Interviewer: The target is a helix-turn-helix domain-containing protein from Pedobacter: MGEEMHYQLISERIRLKRIQLEITQEKMAAELKISISTYSKNEKNAKDIPLERFFHIAQLLDFPVEEIISQ

The starting antibody Fv, numbered sequentially along each chain, is: VH: QVHLVQSGAEVKKPGASVKVSCKASGYTFTTGRIHWVRQAPGQRLEWMGWIKDALDLTRYSQKFQDRVTITRDTSASTAYMELSSLRSEDTAVYYCALREPSGFFYREIIWGQGTMVTVSS VL: DIVMTQSPDSLAVSLGERATINCKSSQNLLFGGTNKNYLAWYQQKPGQPPKLLFYWASRRESGVPDRFSGSGSGTDFTLTISSLQAEDVAVYYCHQTLTARWTFGGGTKVEIK

Predicted starting complex, target first:
């Protein structure tokens, strides 16, 4: 799997998990202390997520990192 | 290791309310997701709702949404489940269960010891 | 809600024999892109909370004896006890964790024949 395709998979996993937990992008952005626009862009482009924020997203979604990044 | 300690058994009359507490021992539970689940005698486990303090978010089962309120006291590391307008069919063991905030690896759901609530005249 | 159906409701098995418990979900429990089935198995003894045996359908929890195995994918799952022991007398439940709106199977009571 190419690197770009893997980041797209990570983005899709984050989005699906958030939806399954019934959490809005607004709630995510508020807790991460970023704009809704910034969160939306990060969710679509996981490559651009700062490392610290990535772990915070995983924590908020109760989504183990080993699962998020698995191939 | 986190332990969940629930309040003691309760006997209630129909029409009353009950409030069960769930205290996280050793760690704060407020960064995790607390679920409330009940089990009537001889019946399956039945989900009632969850709270995640970090997101200021509560979700309820459609069956219970008109009668259940889930709250927390962050400073006491304690969650509460209040069920109103009790009926005899609400007689059950009530559990809290914690989905810890994830790190790198999967973490087991941690269950409280259960609280028996008996509703009788 | 995702409906979880267990069979049989009860099962009597001789010591040392195989016990097989089935669980079926109304929806696919594979989480998109991860190849993980969000299905857990629990053992519950009288007066106790459920004890985790397996998560992700087949991943054994620490301390669970090798005679237990979890298998299946998608909508059909199996818990197997290859050689039943006296301490395995309990009710067994499947639990879907795909959604935060948890649902549980009806349970399978396992007894010594």
């Amino acid at each position: 799997m190419g690197e770009e395709m893997h980041y797209q998979l990570i983005s899709e996993r984050i989005r699906l998990k958030r939806i399954q937990l019934e959490i809005t992008q607004e709630k995510m952005a508020a807790e991460l202390k970023i704009s809704i626009s910034t969160y939306s862009k990060n969710e679509k482009n996981a490559k651009d997520i700062p490392l610290e924020r990535f772990f915070h997203i995983a924590q908020l979604l109760d989504f183990p990192v080993e699962e998020i990044i698995s191939q | 290791q986190v332990h969940l300690v629930q309040s003691g058994a309760e006997v209630k009359k129909p029409g009353a309310s009950v409030k069960v507490s769930c205290k996280a021992s050793g760690y704060t539970f407020t960064t995790g997701r607390i679920h409330w689940v009940r089990q009537a005698p001889g019946q399956r486990l039945e989900w009632m709702g969850w709270i995640k303090d970090a997101l200021d978010l509560t979700r309820y089962s459609q069956k219970f949404q008109d009668r259940v309120t889930i709250t927390r006291d962050t400073s006491a590391s304690t969650a509460y489940m209040e069920l109103s307008s009790l009926r005899s069919e609400d007689t059950a063991v009530y559990y809290c269960a914690l989905r810890e905030p994830s790190g790198f690896f999967y973490r087991e759901i941690i269950w409280g010891q259960g609280t028996m609530v008996t509703v009788s005249s | 809600d995702i409906v979880m159906t267990q069979s049989p409701d009860s099962l009597a098995v001789s010591l040392g024999e195989r016990a097989t418990i089935n669980c079926k979900s109304s929806q696919n429990l594979l989480f998109g892109g991860t190849n993980k089935n969000y299905l857990a198995w629990y053992q519950q003894k009288p007066g106790q909370p459920p004890k985790l045996l397996f998560y992700w359908a087949s991943r054994r929890e620490s301390g669970v004896p090798d005679r237990f195995s979890g298998s299946g994918s998608g909508t059909d799952f199996t818990l197997t006890i290859s050689s039943l022991q006296a301490e395995d007398v309990a009710v067994y439940y499947c639990h879907q964790t795909l959604t935060a709106r948890w649902t549980f199977g009806g349970g399978t009571k396992v007894e010594i024949k």

Designer: Every structure and effect on binding here comes from computation, not experiment.

Interviewer: What comes of heavy-chain Leu55 to Arg with light-chain Lys36 to Tyr?

Designer: Predicted binding is far weaker. In CDR-H2, Leu55 rests against the target's Ile23, Glu31 and Leu60. Arginine keeps Glu31 and hydrogen-bonds to the Ala30 backbone but leaves both hydrophobic partners, which may outweigh Tyr36's new packing on the target's Glu67.

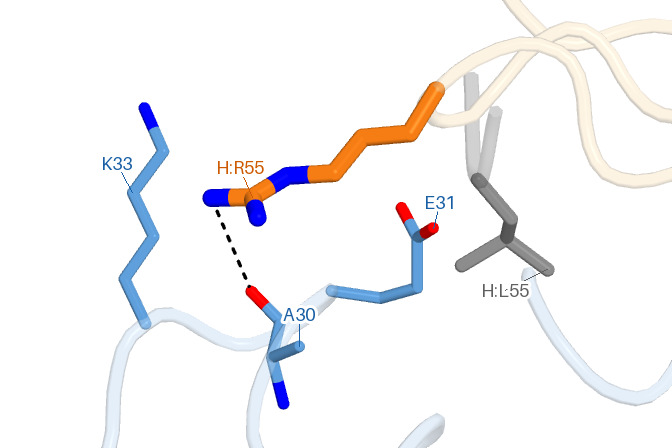
Heavy-chain Leu55 to Arg, with the old side chain gray, the new one orange, and target Ala30, Glu31 and Lys33 blue. Dashes in these pictures mark polar contacts in a single prediction; the description keeps to bonds found in a majority of the models.

Interviewer: And heavy-chain Leu57 to Arg with Phe105 to Tyr?

Designer: That variant underperforms badly in silico and has no reliable pose. Leu57 only grazes the target's Glu22, Ile23 and Lys27, as Phe105 does Pro64 and Glu66, so the contacts don't explain it.

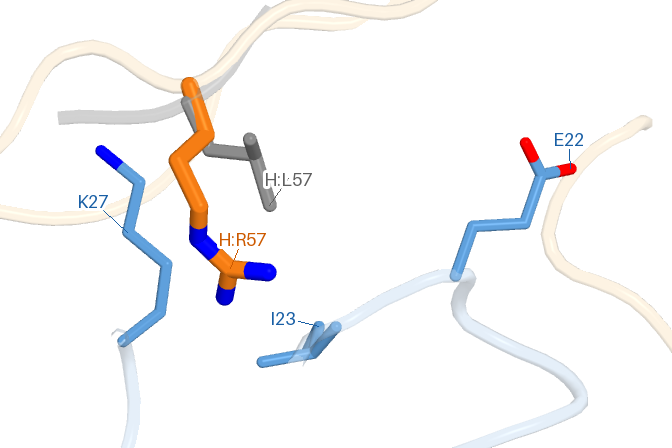
Heavy-chain Leu57 to Arg, overlaid on the earlier pose near target Glu22, Ile23 and Lys27.

Interviewer: What about heavy-chain Lys52 to Glu with light-chain Ala100 to Ile?

Designer: The modelled interface deteriorates sharply, and the pose changes. Lys52 in CDR-H2 forms a salt bridge with the target's Asp62, which glutamate would probably repel. Glu52 pairs with the target's Arg15 instead, while Ile100 leans on its Gln20.

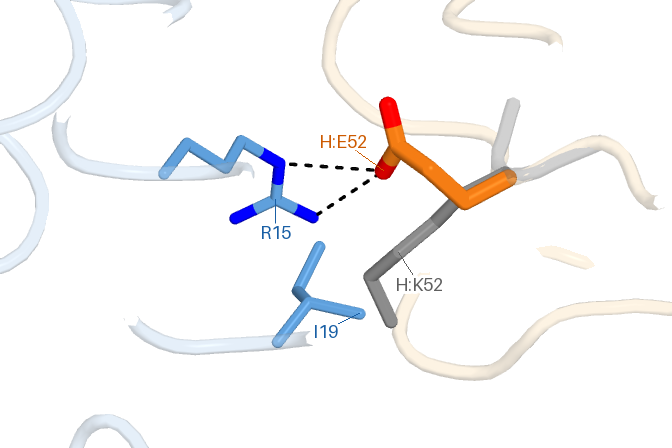
Heavy-chain Lys52 to Glu in the new pose, with target Arg15 and Ile19.

Interviewer: How about heavy-chain Ser102 to Tyr with light-chain Thr34 to Trp?

Designer: These are predicted to diminish binding greatly. Ser102 in CDR-H3 hydrogen-bonds to the target's backbone at Ala58 and Phe63. Tyrosine, perhaps too bulky, holds no stable contact. Trp34 reaches the target's Glu67, but light-chain Trp56 loses its hydrogen bond there.

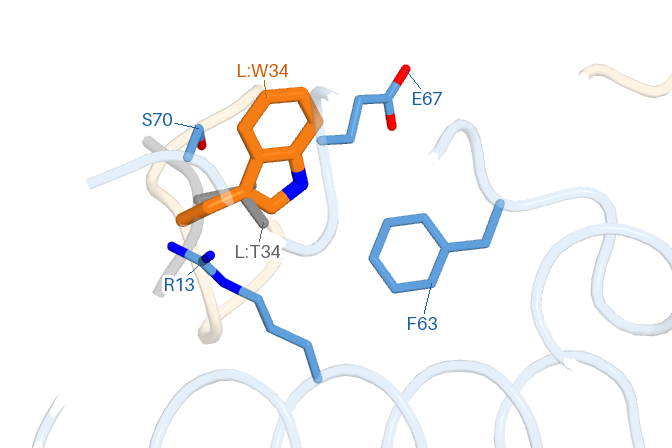
Light-chain Thr34 to Trp, with target Arg13, Phe63, Glu67 and Ser70.

Interviewer: What do heavy-chain Gly103 to Tyr and light-chain Tyr38 to Met do?

Designer: Predicted binding is about level, so the starting design remains the running best. Tyr103 keeps glycine's backbone hydrogen bond with the target's Val65 and adds packing and a hydrogen bond at Gln59. Met38 gives up tyrosine's bond to the target's Glu67, so gain and loss may cancel.

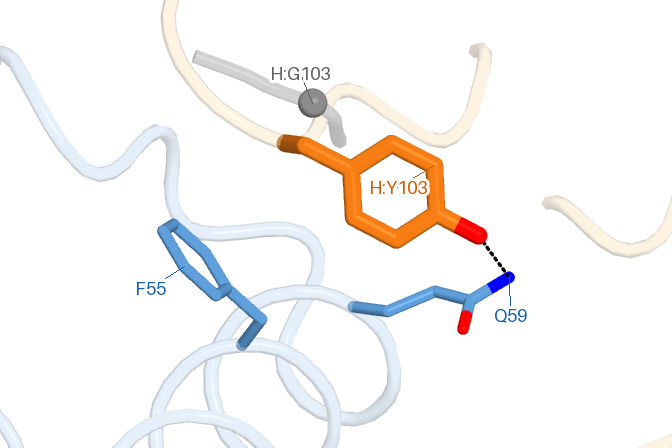
Heavy-chain Gly103 to Tyr, with target Phe55 and Gln59.

Interviewer: And heavy-chain Pro101 to Ser with light-chain Lys36 to Arg?

Designer: The modelled interface improves, making this the running best. Where proline in CDR-H3 merely rests on the target's Gln59, serine hydrogen-bonds to that residue's backbone. Arg36 in CDR-L1, like lysine, only brushes the target. The new bond plausibly helps, though neither substitution is isolated.

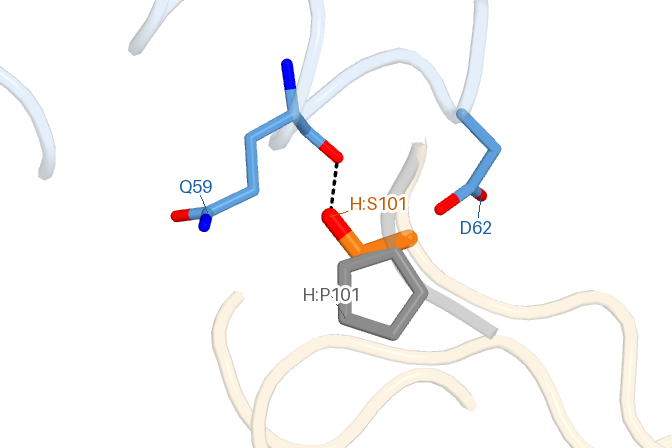
Heavy-chain Pro101 to Ser, with target Gln59 and Asp62.

Interviewer: What about heavy-chain Leu57 to Ser with Glu100 to Thr?

Designer: Predicted binding is much weaker, with no trustworthy pose. Leu57 now lies against the target's Ile23 and Lys27, whereas Glu100 hardly meets its Asp62. Both polar replacements for Leu57 accompany an uncertain pose, hinting that hydrophobicity matters, but neither comes alone.

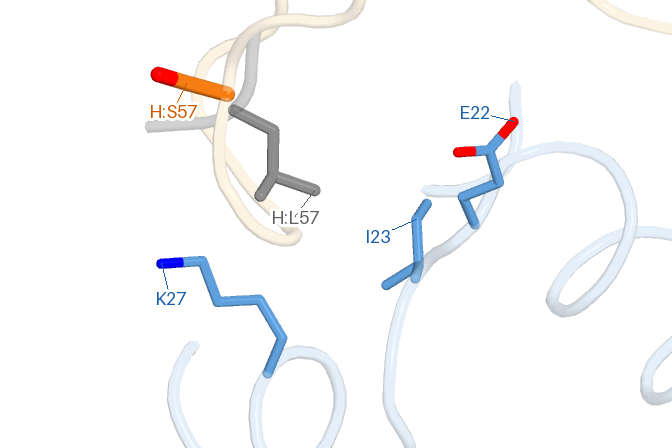
Heavy-chain Leu57 to Ser, overlaid on the earlier pose near target Glu22, Ile23 and Lys27.

Interviewer: How do heavy-chain Trp50 to Ala and Phe104 to Asn fare?

Designer: They underperform by a wide margin in silico. Phe104 in CDR-H3 covers the target's Val65, Glu66 and Ile69 and makes backbone hydrogen bonds there, while asparagine only skims that surface. Trp50 has little target contact to lose, though it might support the antibody's loops.

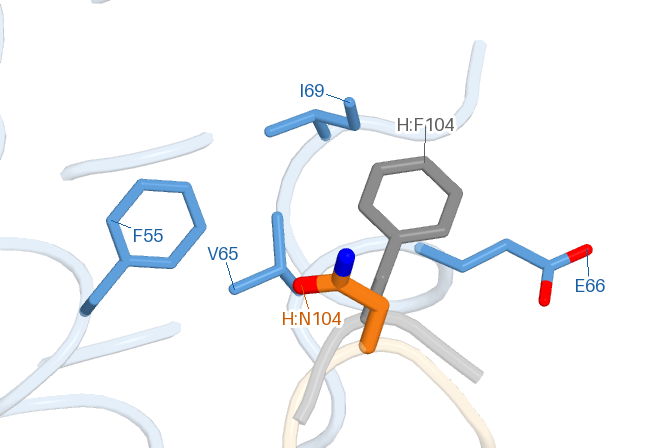
Heavy-chain Phe104 to Asn, with target Phe55, Val65, Glu66 and Ile69.

Interviewer: What follows from heavy-chain Ala54 to Ser with light-chain Thr34 to Arg?

Designer: Predicted binding is stronger, and both carry forward. Thr34 in CDR-L1 sits against the target's Arg13. Arginine turns to Glu66, Glu67 and Ser70, forming a salt bridge with Glu66, so positive charge seems to suit this acidic patch. Light-chain Gly33 and Ala100 gain backbone bonds, while Ser54 stays peripheral.

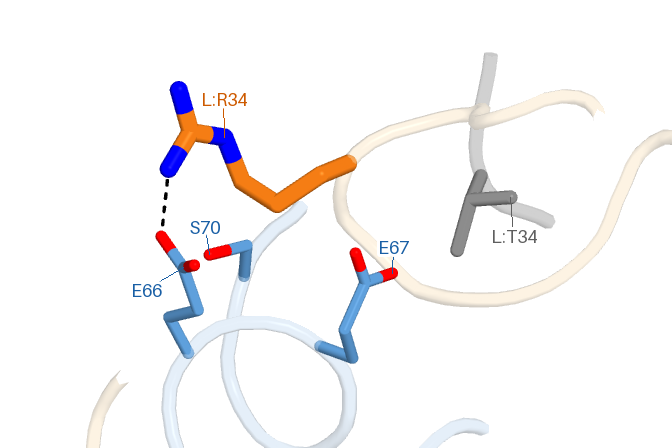
Light-chain Thr34 to Arg, with target Glu66, Glu67 and Ser70.

Interviewer: And heavy-chain Gly103 to Leu with light-chain Ala100 to Gly?

Designer: This pair is predicted to boost binding and joins the running best. Leucine keeps the backbone bond to the target's Val65 and adds packing against Phe55 and Gln59, probably covering surface that glycine leaves bare. Gly100 in CDR-L3 loses contact with the target's Leu21 but retains its backbone bond with Gln20.

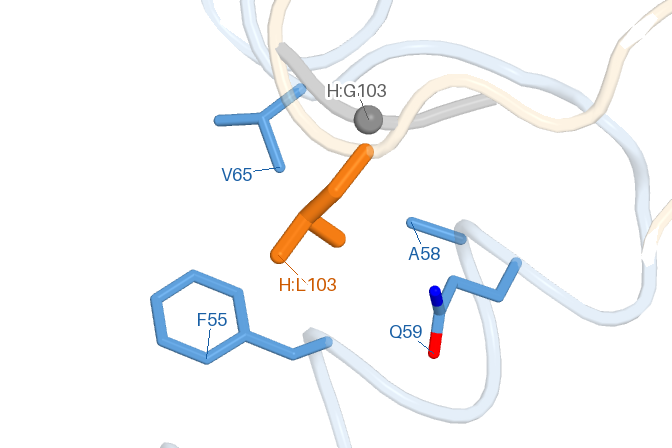
Heavy-chain Gly103 to Leu, with target Phe55, Ala58, Gln59 and Val65.

Interviewer: What about light-chain Phe31 to Gln with Gly33 to Tyr?

Designer: The modelled interface deteriorates severely. Phe31 in CDR-L1 nestles among the target's Arg13, Leu16, Lys17, Gln20 and Phe63, and glutamine finds no lasting hold. Tyr33 trades glycine's backbone bond with the target's Glu67 for packing on Met1 and Leu9. Either loss could matter.

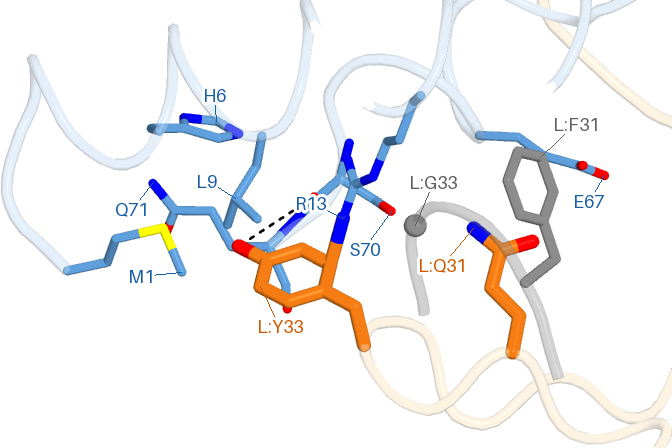
Light-chain Phe31 to Gln and Gly33 to Tyr, with target residues including Met1, Leu9, Arg13 and Glu67.

Interviewer: How does heavy-chain Leu103 to Ile with light-chain Tyr38 to Asp compare?

Designer: It underperforms the running best in silico. Isoleucine keeps the target's Phe55 but loses Gln59. Asp38 drops the hydrogen bond to the target's Glu67 and brings a probably unwelcome negative charge toward that acidic patch.

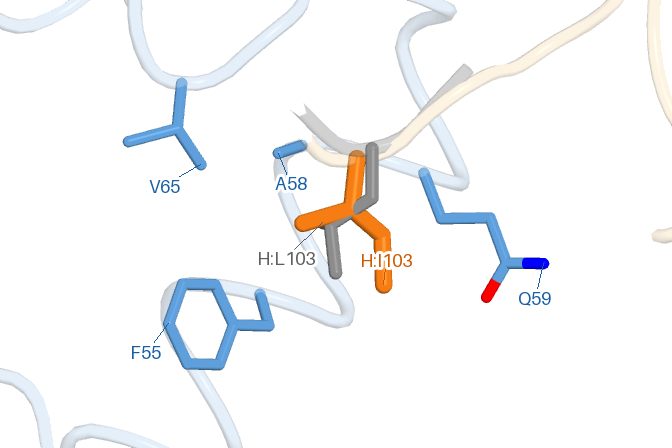
Heavy-chain Leu103 to Ile, with target Phe55, Ala58, Gln59 and Val65.

Interviewer: And heavy-chain Ser101 to Gly with light-chain Phe31 to Tyr?

Designer: Predicted binding is weaker. Ser101 by now hydrogen-bonds to the target's Asp62 as well as the Gln59 backbone, and glycine does neither. Tyr31 preserves most of the ring's packing and bonds to the target's Arg13 and Lys17 backbone, so losing serine looks the likelier cause, although light-chain Tyr38 also releases Glu67.

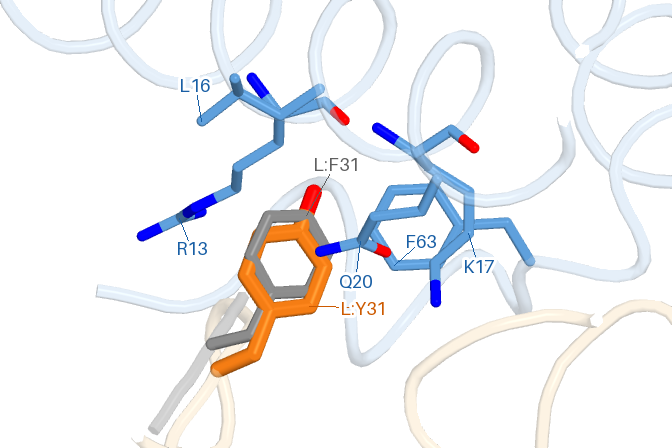
Light-chain Phe31 to Tyr, with target Arg13, Leu16, Lys17, Gln20 and Phe63.

Interviewer: What do heavy-chain Leu103 to Met and light-chain Gly32 to Trp bring?

Designer: They are predicted to diminish binding. Methionine reproduces leucine's contacts. Unlike glycine, Trp32 packs against the target's Leu9, Glu12 and Leu16, but light-chain Arg34 leaves its Glu66 salt bridge for the like-charged Arg13, and Gly33 loses its bond to Glu67. Bulk may be displacing CDR-L1.

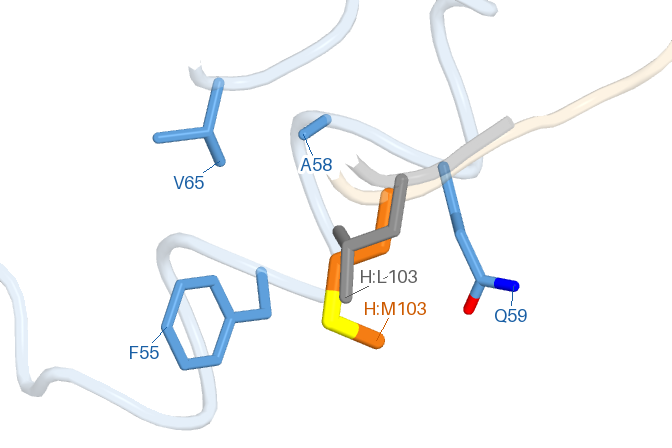
Heavy-chain Leu103 to Met, with target Phe55, Ala58, Gln59 and Val65.

Interviewer: What about light-chain Gly32 to Met with Arg101 to Lys?

Designer: The modelled interface deteriorates. Met32 settles on the target's Glu12, Arg13 and Leu16, and again Gly33 lets go of Glu67. In CDR-L3, lysine fails to keep arginine's salt bridge with the target's Glu22, suggesting that charge alone is insufficient.

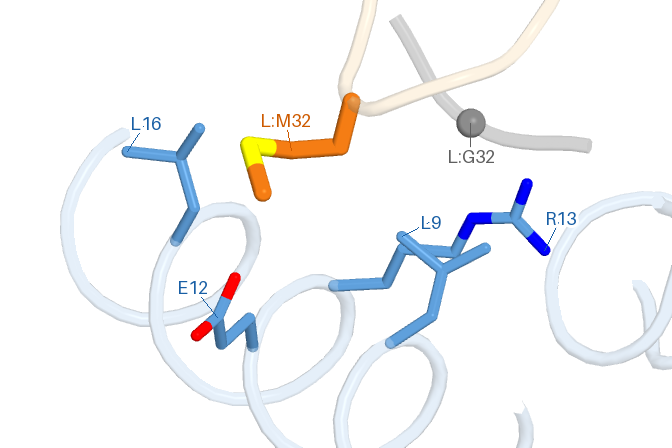
Light-chain Gly32 to Met, with target Leu9, Glu12, Arg13 and Leu16.

Interviewer: And heavy-chain Ser101 to Leu with Tyr106 to Arg?

Designer: This variant underperforms in silico. Leu101 touches the target's Asp62 but lacks serine's hydroxyl and hydrogen bonds. Arg106 packs on the target's Pro64, which tyrosine only grazes, apparently without compensating.

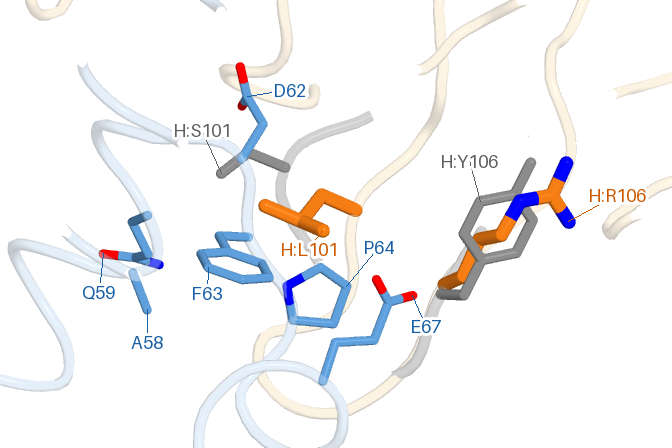
Heavy-chain Ser101 to Leu and Tyr106 to Arg, with target residues including Gln59, Asp62 and Pro64.

Interviewer: Which design is best overall?

Designer: The one carrying heavy-chain Ala54 to Ser, Pro101 to Ser and Gly103 to Leu, plus light-chain Thr34 to Arg, Lys36 to Arg and Ala100 to Gly. It far outperforms the start in silico, with a confidently modelled interface.

Its sequence is: VH: QVHLVQSGAEVKKPGASVKVSCKASGYTFTTGRIHWVRQAPGQRLEWMGWIKDSLDLTRYSQKFQDRVTITRDTSASTAYMELSSLRSEDTAVYYCALRESSLFFYREIIWGQGTMVTVSS VL: DIVMTQSPDSLAVSLGERATINCKSSQNLLFGGRNRNYLAWYQQKPGQPPKLLFYWASRRESGVPDRFSGSGSGTDFTLTISSLQAEDVAVYYCHQTLTGRWTFGGGTKVEIK

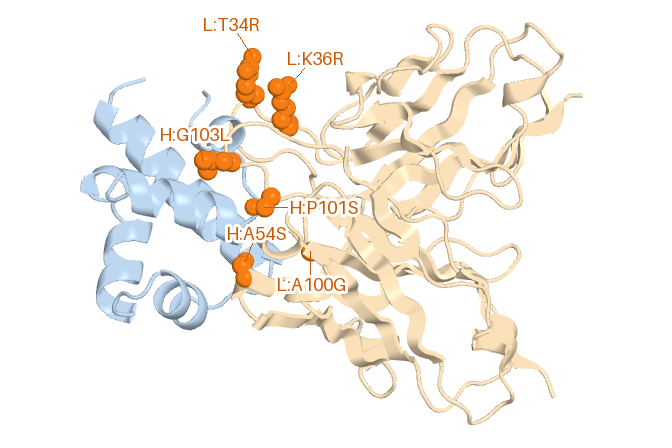
The final complex, with the target pale blue, the binder pale orange and the substituted side chains as orange spheres.

Interviewer: What does this target want from a binder?

Designer: The predictions favor positive charge facing its acidic residues: heavy-chain Arg33 and Lys52 at Asp62, and light-chain Arg34, Arg36 and Arg101 at Glu66, Glu67 and Glu22 respectively. They favor hydrophobic side chains, with heavy-chain Leu55 against the target's Ile23 and Leu60, Leu57 against Lys27, and Leu103 and Phe104 against Phe55, plus an aromatic light-chain residue 31 beside Leu16 and Phe63. Heavy-chain serines at 101 and 102 and light-chain Tyr38 suit the target's hydrogen-bonding sites.

The predictions disfavor acids facing the target's acidic patches, polar replacements for those hydrophobic anchors, and bulk at heavy-chain 102 or light-chain 32 and 33. Because the substitutions come in pairs, each preference remains an inference.